Q: What chemical problem does this site pose?

A: The target, a bacterial DUF3251 domain-containing protein, offers a surface of helices, strands and loops where small hydrophobic patches lie among polar and charged groups. A nanobody has to cover those patches while finding partners for the polar atoms it buries. All structures and outcomes here are computed, with binding judged from models of the complex, and none is measured.

Q: The target sequence is: MALTACLGLVACGAPASEVQQIREEIKALKAEMVKLEDKLGQIHTDQQQVLSLLAKQSPGPENQAFSPEEGGLTVDQLLQTPSRYLGSQVTVKGQLALVLIHRKSFFLKGPQEQVLVYFGNLTDNDTVQRLTSQDWPGEIVVTGTLMPSDQIRAGYQIVAEAIKFQ

The starting nanobody is: QVQLQESGGGLVQAGGSLRLSCAVSGSISGIVTIGWYRQAPGKQREFVASISSDGFLNYRDSVKGRFTISRDNAKNTVYLQMNSLKPEDTAVYYCNAIPKRTPGGPIFDDYWGQGTQVTVSS

Modelled complex:
Amino acid sequence: MALTACLGLVACGAPASEVQQIREEIKALKAEMVKLEDKLGQIHTDQQQVLSLLAKQSPGPENQAFSPEEGGLTVDQLLQTPSRYLGSQVTVKGQLALVLIHRKSFFLKGPQEQVLVYFGNLTDNDTVQRLTSQDWPGEIVVTGTLMPSDQIRAGYQIVAEAIKFQ
Amino acid sequence: QVQLQESGGGLVQAGGSLRLSCAVSGSISGIVTIGWYRQAPGKQREFVASISSDGFLNYRDSVKGRFTISRDNAKNTVYLQMNSLKPEDTAVYYCNAIPKRTPGGPIFDDYWGQGTQVTVSS
């Protein structure tokens, strides 16, 4: 019974060299998925800009005065003057949009703006699983550090420290 | 259309000082924020300091009181004065320039320099 002999050790039936080759192939595939998700994020950003241009014939909420709600900023409020918050911890609320599972990122959406959120530093399994299911219909509140986006042309990103589903 | 050139990095003993320079050239009229970021091997890039034309100065908490960002508009240069350096400040330091963005309008790429190495020996 090879299964019993392998408990807590190397995988049964595979030489160590085959396990190492499989690990390297998985790493390469994950890297390819990240590259594809970078392209998907760029396409998403371009599509949102096209939708915004098509909507410009109507008055938008971008001209409305906003009061910060208790517990944080909206995405649109954050992005009115993002240089105020750069490098600082922010708490921002919005709706779940496109999730880039291998990039460990998602777009947090407000009425007119969106911001990229990196969640790769989070180790909470329940939070990661809810994000990867991609179907949360309610509000999401993100606490993290505002940074420039470095690989997806999204303007800014939040490097998340905590995420709450509301 | 914007180029950033960092200089002033090097090797320094703990407690020492360095001044980094970021020379900005090209079509600079659309830039709102210039900042410094750092990355140590195997770590994520982290914010250090930024200065904006709309009046904001921001610092990472761990460098407040030790680092000072400043701008010389005549030379189109941003400086990072780094005092009381610690081994944990060791990293490649990058200059970044962020284009002005109208809400709901197009998003332009940030500009990044090539980086300058700062090494603080204990």

With each chain numbered sequentially, what happens on mutating the binder's isoleucine 107 to tyrosine?

A: Predicted affinity is far lower. Ile107, in the CDR3 loop, packs against the target's Arg153 and Ala154, and its backbone hydrogen-bonds to Arg153. The candidate has no reliable pose, so crowding by the larger ring is only a guess. The starting sequence remains the working design.

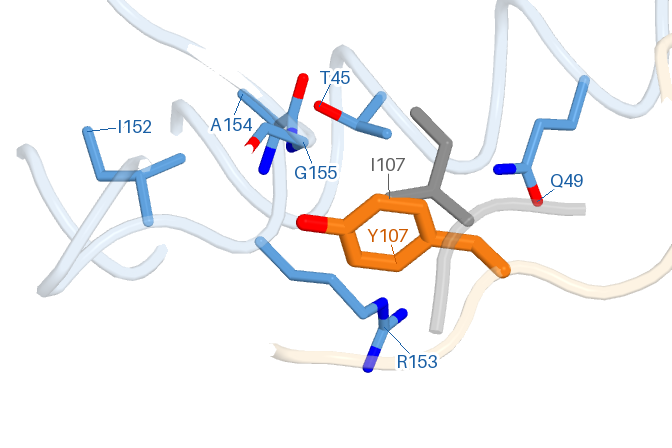
Isoleucine 107 (gray) to tyrosine (orange), overlaid on the earlier pose, with target residues including Arg153 and Ala154 in blue. Dashes in these pictures mark polar contacts in a single prediction; the discussion ignores those that don't recur across predictions.

Q: What about phenylalanine 56 to aspartate with proline 103 to tyrosine?

A: The pair scores far below the working design. Phe56, in CDR2, rests on the target's Thr81, Ser83 and Arg84, while Pro103 in CDR3 only grazes its Glu113. The candidate cannot be placed with confidence. Losing an aromatic face or proline's backbone restraint could each be responsible.

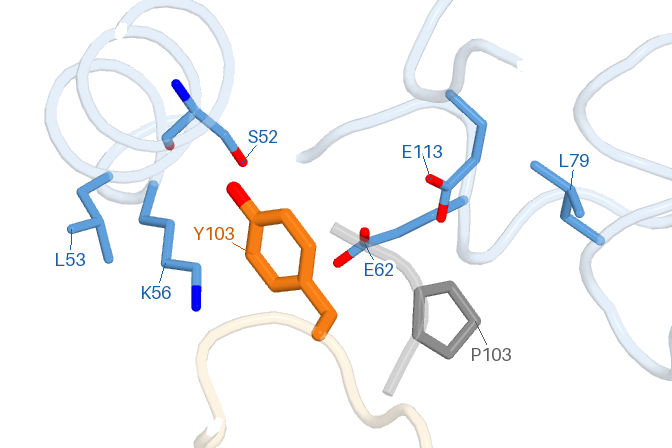
Proline 103 to tyrosine, overlaid on the earlier pose near the target's Leu53 and Glu113.

Q: And phenylalanine 56 to leucine alone?

A: Predicted affinity drops sharply, and no dependable pose emerges. Leucine is still hydrophobic but lacks a flat ring, which suggests that the target's Thr81, Ser83 and Arg84 need a particular shape against them.

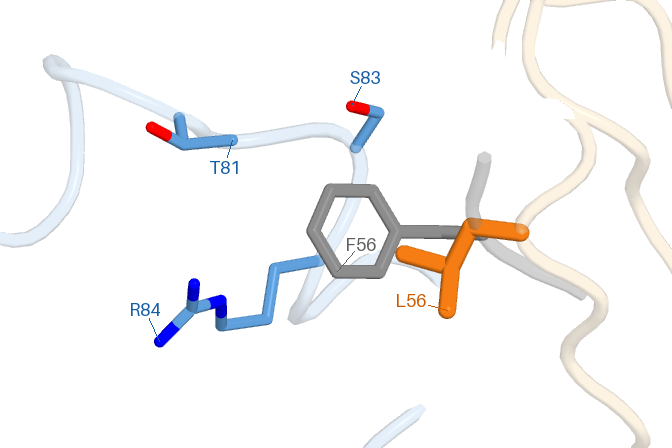
Phenylalanine 56 to leucine, overlaid on the earlier pose beside the target's Thr81, Ser83 and Arg84.

Q: How does phenylalanine 56 to tyrosine fare?

A: It scores above the starting sequence and becomes the working design. Tyr56 covers the same three target residues, and the binder's Ile107 now also reaches the target's Thr45. A ring with a hydroxyl may suit this polar patch, although no new hydrogen bond from it appears to explain the gain.

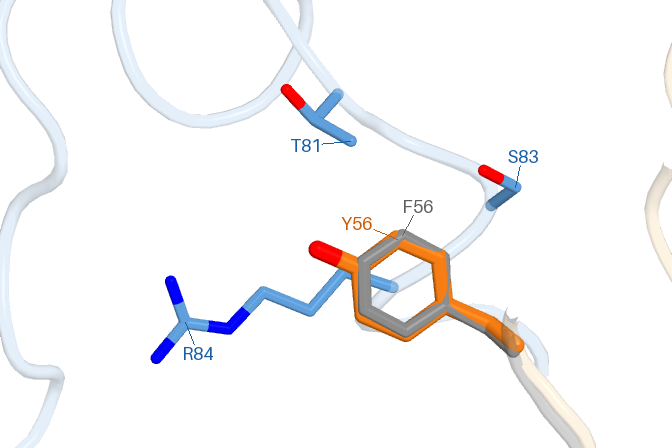
Phenylalanine 56 to tyrosine beside the target's Thr81, Ser83 and Arg84.

Q: What comes of serine 52 to glycine with proline 103 to isoleucine?

A: Predicted affinity is much lower. The binder's Ser52, in CDR2, only brushes the target's Ser83, and Pro103 is similarly marginal at Glu113. The candidate's pose is uncertain. Both mutations give the backbone more freedom, so looser loops are a possible cause.

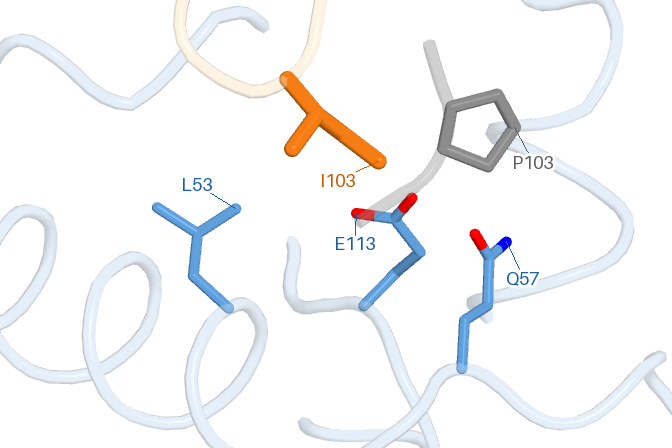
Proline 103 to isoleucine, overlaid on the earlier pose near the target's Leu53, Gln57 and Glu113.

Q: And tyrosine 56 to valine with proline 103 to phenylalanine?

A: This candidate falls far below the working design and has no trustworthy pose. Valine is probably too small to replace the ring on the target's Thr81, Ser83 and Arg84. Pro103 again changes alongside another residue, so its own contribution stays unknown.

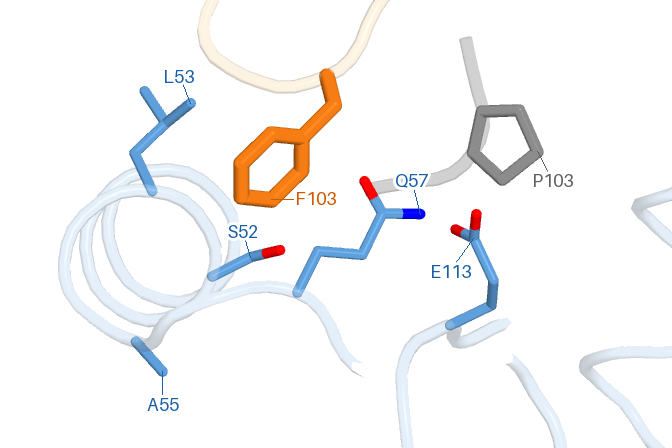
Proline 103 to phenylalanine, overlaid on the earlier pose near the target's Ser52, Leu53 and Glu113.

Q: What does glycine 104 to leucine do?

A: It leaves predicted affinity far lower. The backbone of Gly104, in CDR3, hydrogen-bonds to the target's Ser52 and Glu113. No reliable pose shows what leucine does, but such a close approach may need glycine's small size or unusual backbone angles.

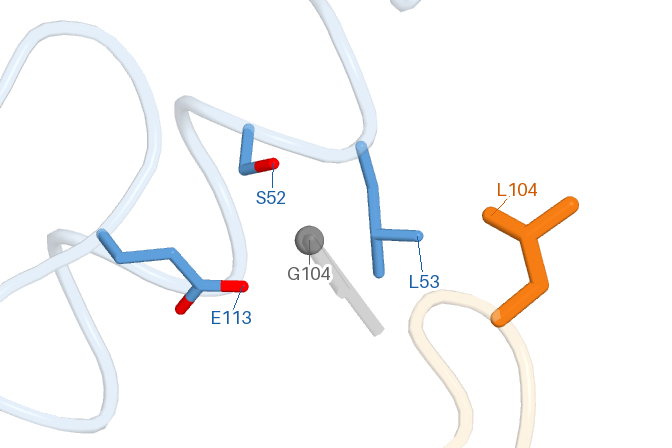
Glycine 104 to leucine, overlaid on the earlier pose beside the target's Ser52, Leu53 and Glu113.

Q: How about phenylalanine 108 to leucine?

A: The candidate scores far below the working design, with its placement in doubt. Phe108 makes only glancing contact with the target's Arg153, too little to explain the loss. Its ring may instead support the shape of CDR3.

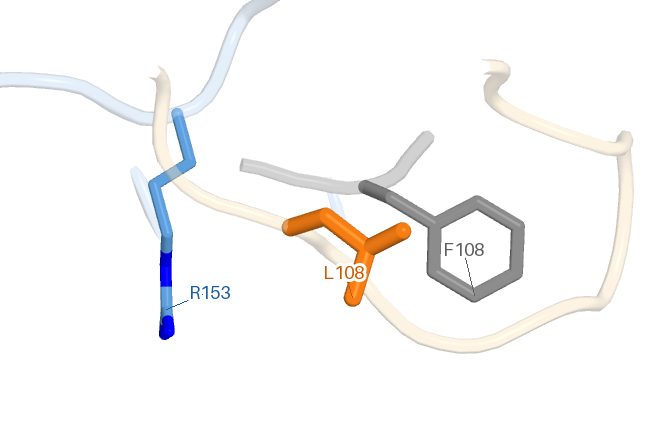
Phenylalanine 108 to leucine near the target's Arg153.

Q: And tyrosine 56 to asparagine?

A: Predicted affinity falls steeply, and the pose is unresolved. Asparagine can hydrogen-bond but offers no broad face to the target's Thr81, Ser83 and Arg84. Taken with leucine, this suggests that neither polarity nor hydrophobicity alone replaces the ring.

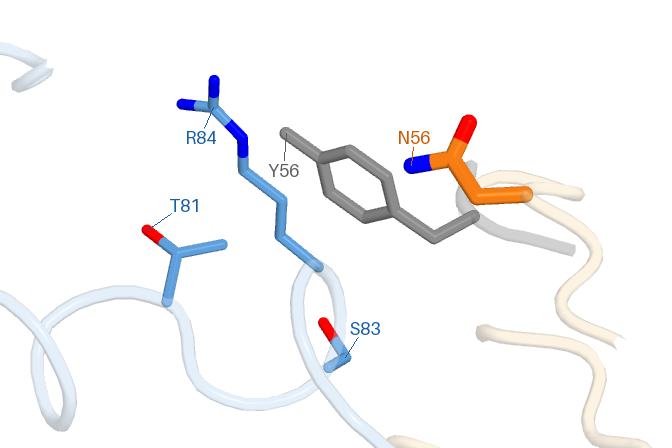
Tyrosine 56 to asparagine, overlaid on the earlier pose beside the target's Thr81, Ser83 and Arg84.

Q: What about asparagine 96 to glutamine with phenylalanine 108 to asparagine?

A: Together they score far below the working design, without a credible pose. Asn96, at the base of CDR3, just reaches the target's Pro148, and Phe108 just reaches its Arg153. Losing that ring is already costly in the leucine candidate, so the longer glutamine need not be at fault.

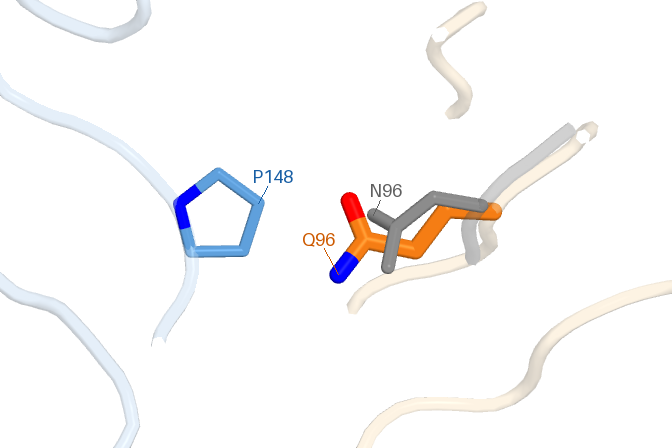
Asparagine 96 to glutamine near the target's Pro148.

Q: How do serine 50 to alanine and glycine 104 to lysine fare?

A: Predicted affinity is far lower, and the pose is unreliable. Ser50, in CDR2, hardly meets the target's Leu86. Lysine could in principle pair with the target's Glu113, but like leucine it adds bulk where the glycine backbone binds. That is a plausible cause, though the mutations are not separated.

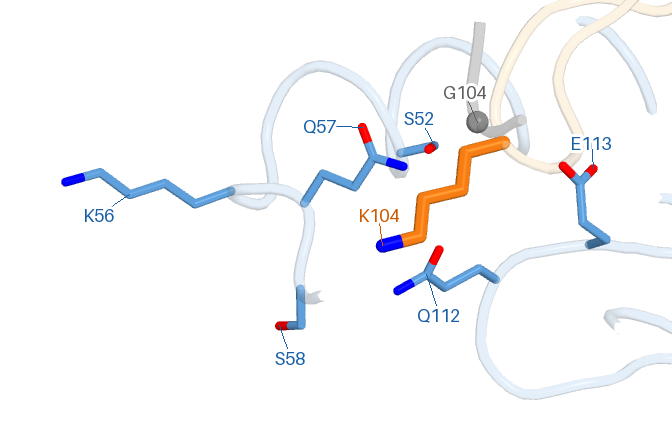
Glycine 104 to lysine, overlaid on the earlier pose near the target's Ser52, Gln112 and Glu113.

Q: What happens with isoleucine 107 to tyrosine and aspartate 110 to asparagine?

A: Predicted affinity is higher, and both mutations join Tyr56 in the working design. Tyr107 packs on the target's Thr45, Arg153 and Ala154, as isoleucine does. Asp110, also in CDR3, only skims the target's Pro148, Ser149 and Gly155, whereas Asn110 hydrogen-bonds to the backbone of Ser149 and Gly155. An amide can donate to backbone carbonyls, which a carboxylate cannot.

Elsewhere, the binder's Asn58 gains a hydrogen bond to the Leu86 backbone, and its Trp112 gains one to Asp150. Its Gln44 and Gly104 lose their bonds to the target's Tyr118 and Ser52 respectively, and its Phe47 leaves Met147. Tyr107 alone scores far below the starting sequence, so its effect seems to depend on context, and neither mutation can take sole credit.

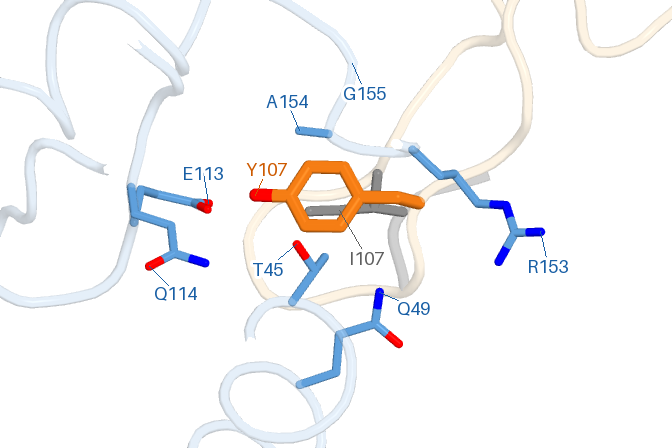
Isoleucine 107 to tyrosine near the target's Thr45, Arg153 and Ala154.

Q: And tyrosine 56 to arginine with tyrosine 107 to arginine?

A: That scores below the working design. Arg56 only grazes the target's Ser83 and Arg84, while Arg107 trades Thr45, Arg153 and Ala154 for Gln49. The binder's Thr33 and Gln44 find new packing but lose hydrogen bonds to Ser83 and Asn121. Both patches already contain a target arginine, so charge repulsion may add to the lost ring contacts.

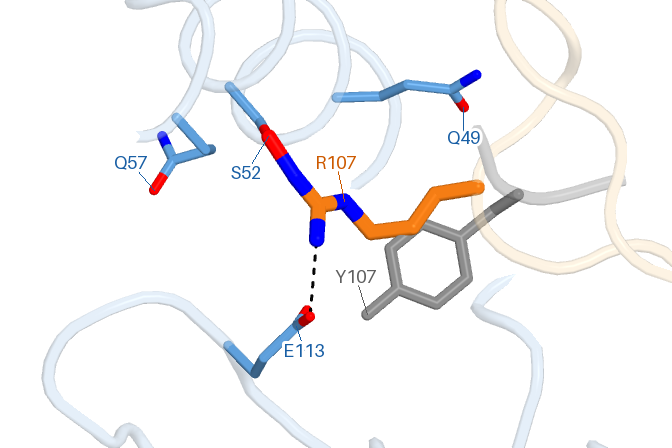
Tyrosine 107 to arginine, with the old binder overlaid on the new pose, near the target's Gln49, Ser52 and Glu113.

Q: What about phenylalanine 108 to tyrosine with aspartate 109 to leucine?

A: Predicted affinity is about the same, and the working design stands. Tyr108 keeps a ring and lightly contacts the target's Arg153, Ala154 and Gly155. Leu109 replaces aspartate's salt bridge to Arg153 with packing on that residue. The bridge seems dispensable, unless the two mutations offset each other.

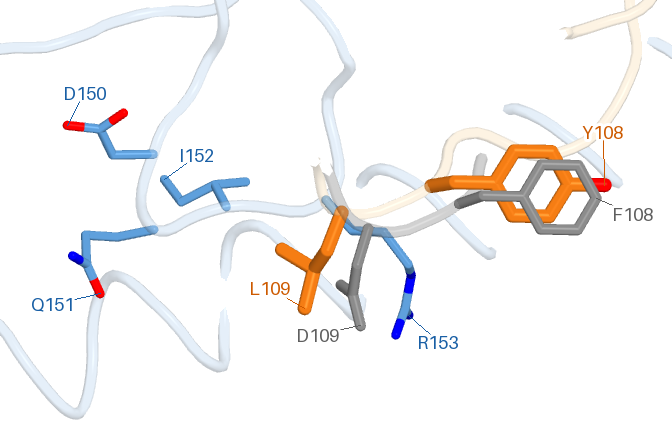
Phenylalanine 108 to tyrosine and aspartate 109 to leucine near the target's Asp150, Ile152 and Arg153.

Q: How do isoleucine 98 to valine and tyrosine 107 to lysine compare?

A: They give a lower predicted affinity. Ile98, in CDR3, spans the target's Leu86, Pro148 and Tyr156, but the shorter valine reaches only Tyr156. Lys107 keeps Thr45 and Arg153, loses Ala154 and brings positive charge near the arginine. Either change could outweigh the new packing of the binder's Phe47 on Met147 and Arg101 on Tyr156.

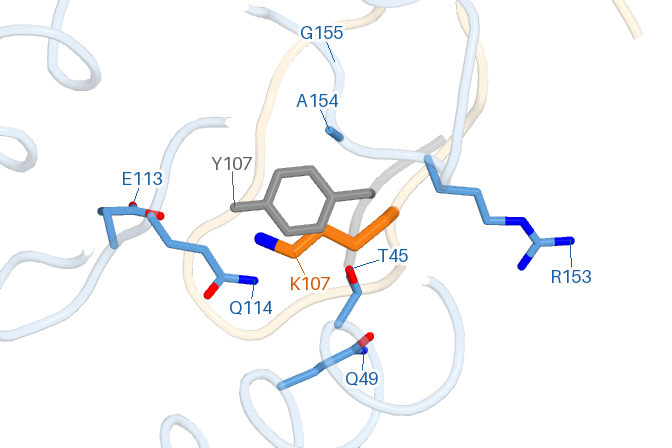
Tyrosine 107 to lysine near the target's Thr45, Arg153 and Ala154.

Q: And serine 52 to leucine with glycine 105 to glutamine?

A: The candidate ends up below the working design. Leu52 and CDR3's Gln105 turn faint contacts into packing on the target's Ser83 and Gln49 respectively, and CDR3 gains hydrogen bonds. However, the binder's Asp54 and Asn58 lose their hydrogen bonds to Ser83, and Tyr56 stops packing on it. Leucine may be displacing better partners.

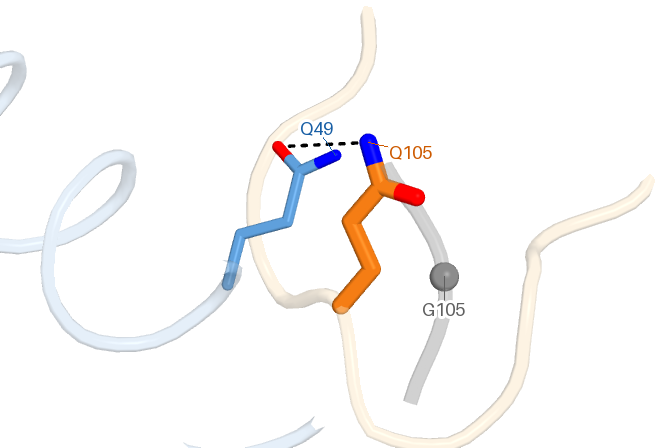
Glycine 105 to glutamine beside the target's Gln49.

Q: What comes of threonine 33 to asparagine with asparagine 58 to tyrosine?

A: Predicted affinity is much lower, with no convincing pose. Thr33, in CDR1, hydrogen-bonds to the target's Ser83, and Asn58, in CDR2, bonds to the backbone of Ser83 and Leu86. Changing the reach of either side chain could break this network.

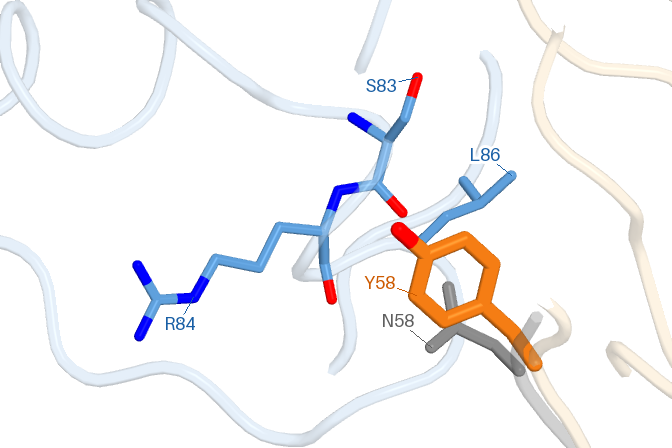
Asparagine 58 to tyrosine, overlaid on the earlier pose near the target's Ser83, Arg84 and Leu86.

Q: Which design is best overall?

A: The one carrying Tyr56, Tyr107 and Asn110, which scores far above the start and has a confidently predicted interface.

Its sequence is: QVQLQESGGGLVQAGGSLRLSCAVSGSISGIVTIGWYRQAPGKQREFVASISSDGYLNYRDSVKGRFTISRDNAKNTVYLQMNSLKPEDTAVYYCNAIPKRTPGGPYFDNYWGQGTQVTVSS

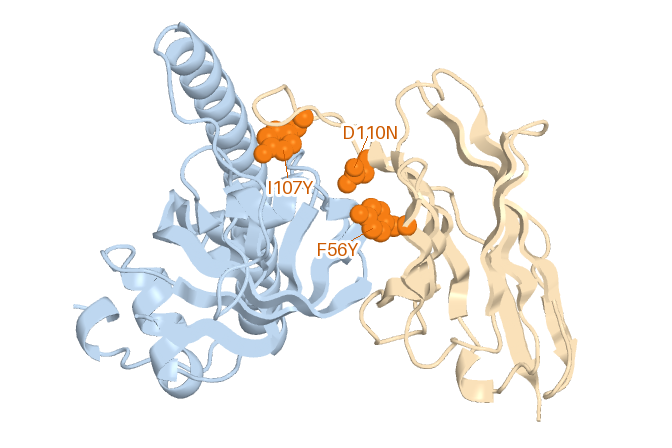
The final complex, with the target pale blue, the binder pale orange and the mutated side chains as orange spheres.

Q: What does this target want from a binder?

A: The predictions favor an aromatic ring at binder position 56, preferably tyrosine, against the target's Thr81, Ser83 and Arg84. Around it, the binder's short polar Thr33, Asp54 and Asn58 hydrogen-bond to Ser83. Its Ile98 and framework residues Tyr37, Phe47 and Trp112 cover the hydrophobic surface formed by the target's Leu86, Met147, Pro148 and Tyr156.

In CDR3, they favor glycine at 104, a ring at 108, and Tyr107 together with a neutral amide at 110 that bonds to the target's backbone. The binder's Arg101 forms a salt bridge with Glu113 in the model, though no candidate tests it.

They argue against nonaromatic residues at 56 or 108 and bulk at 104. With less certainty, since these mutations come only in pairs, they also disfavor replacing Pro103, shortening Ile98, placing positive charge at 107 and crowding the target's Ser83.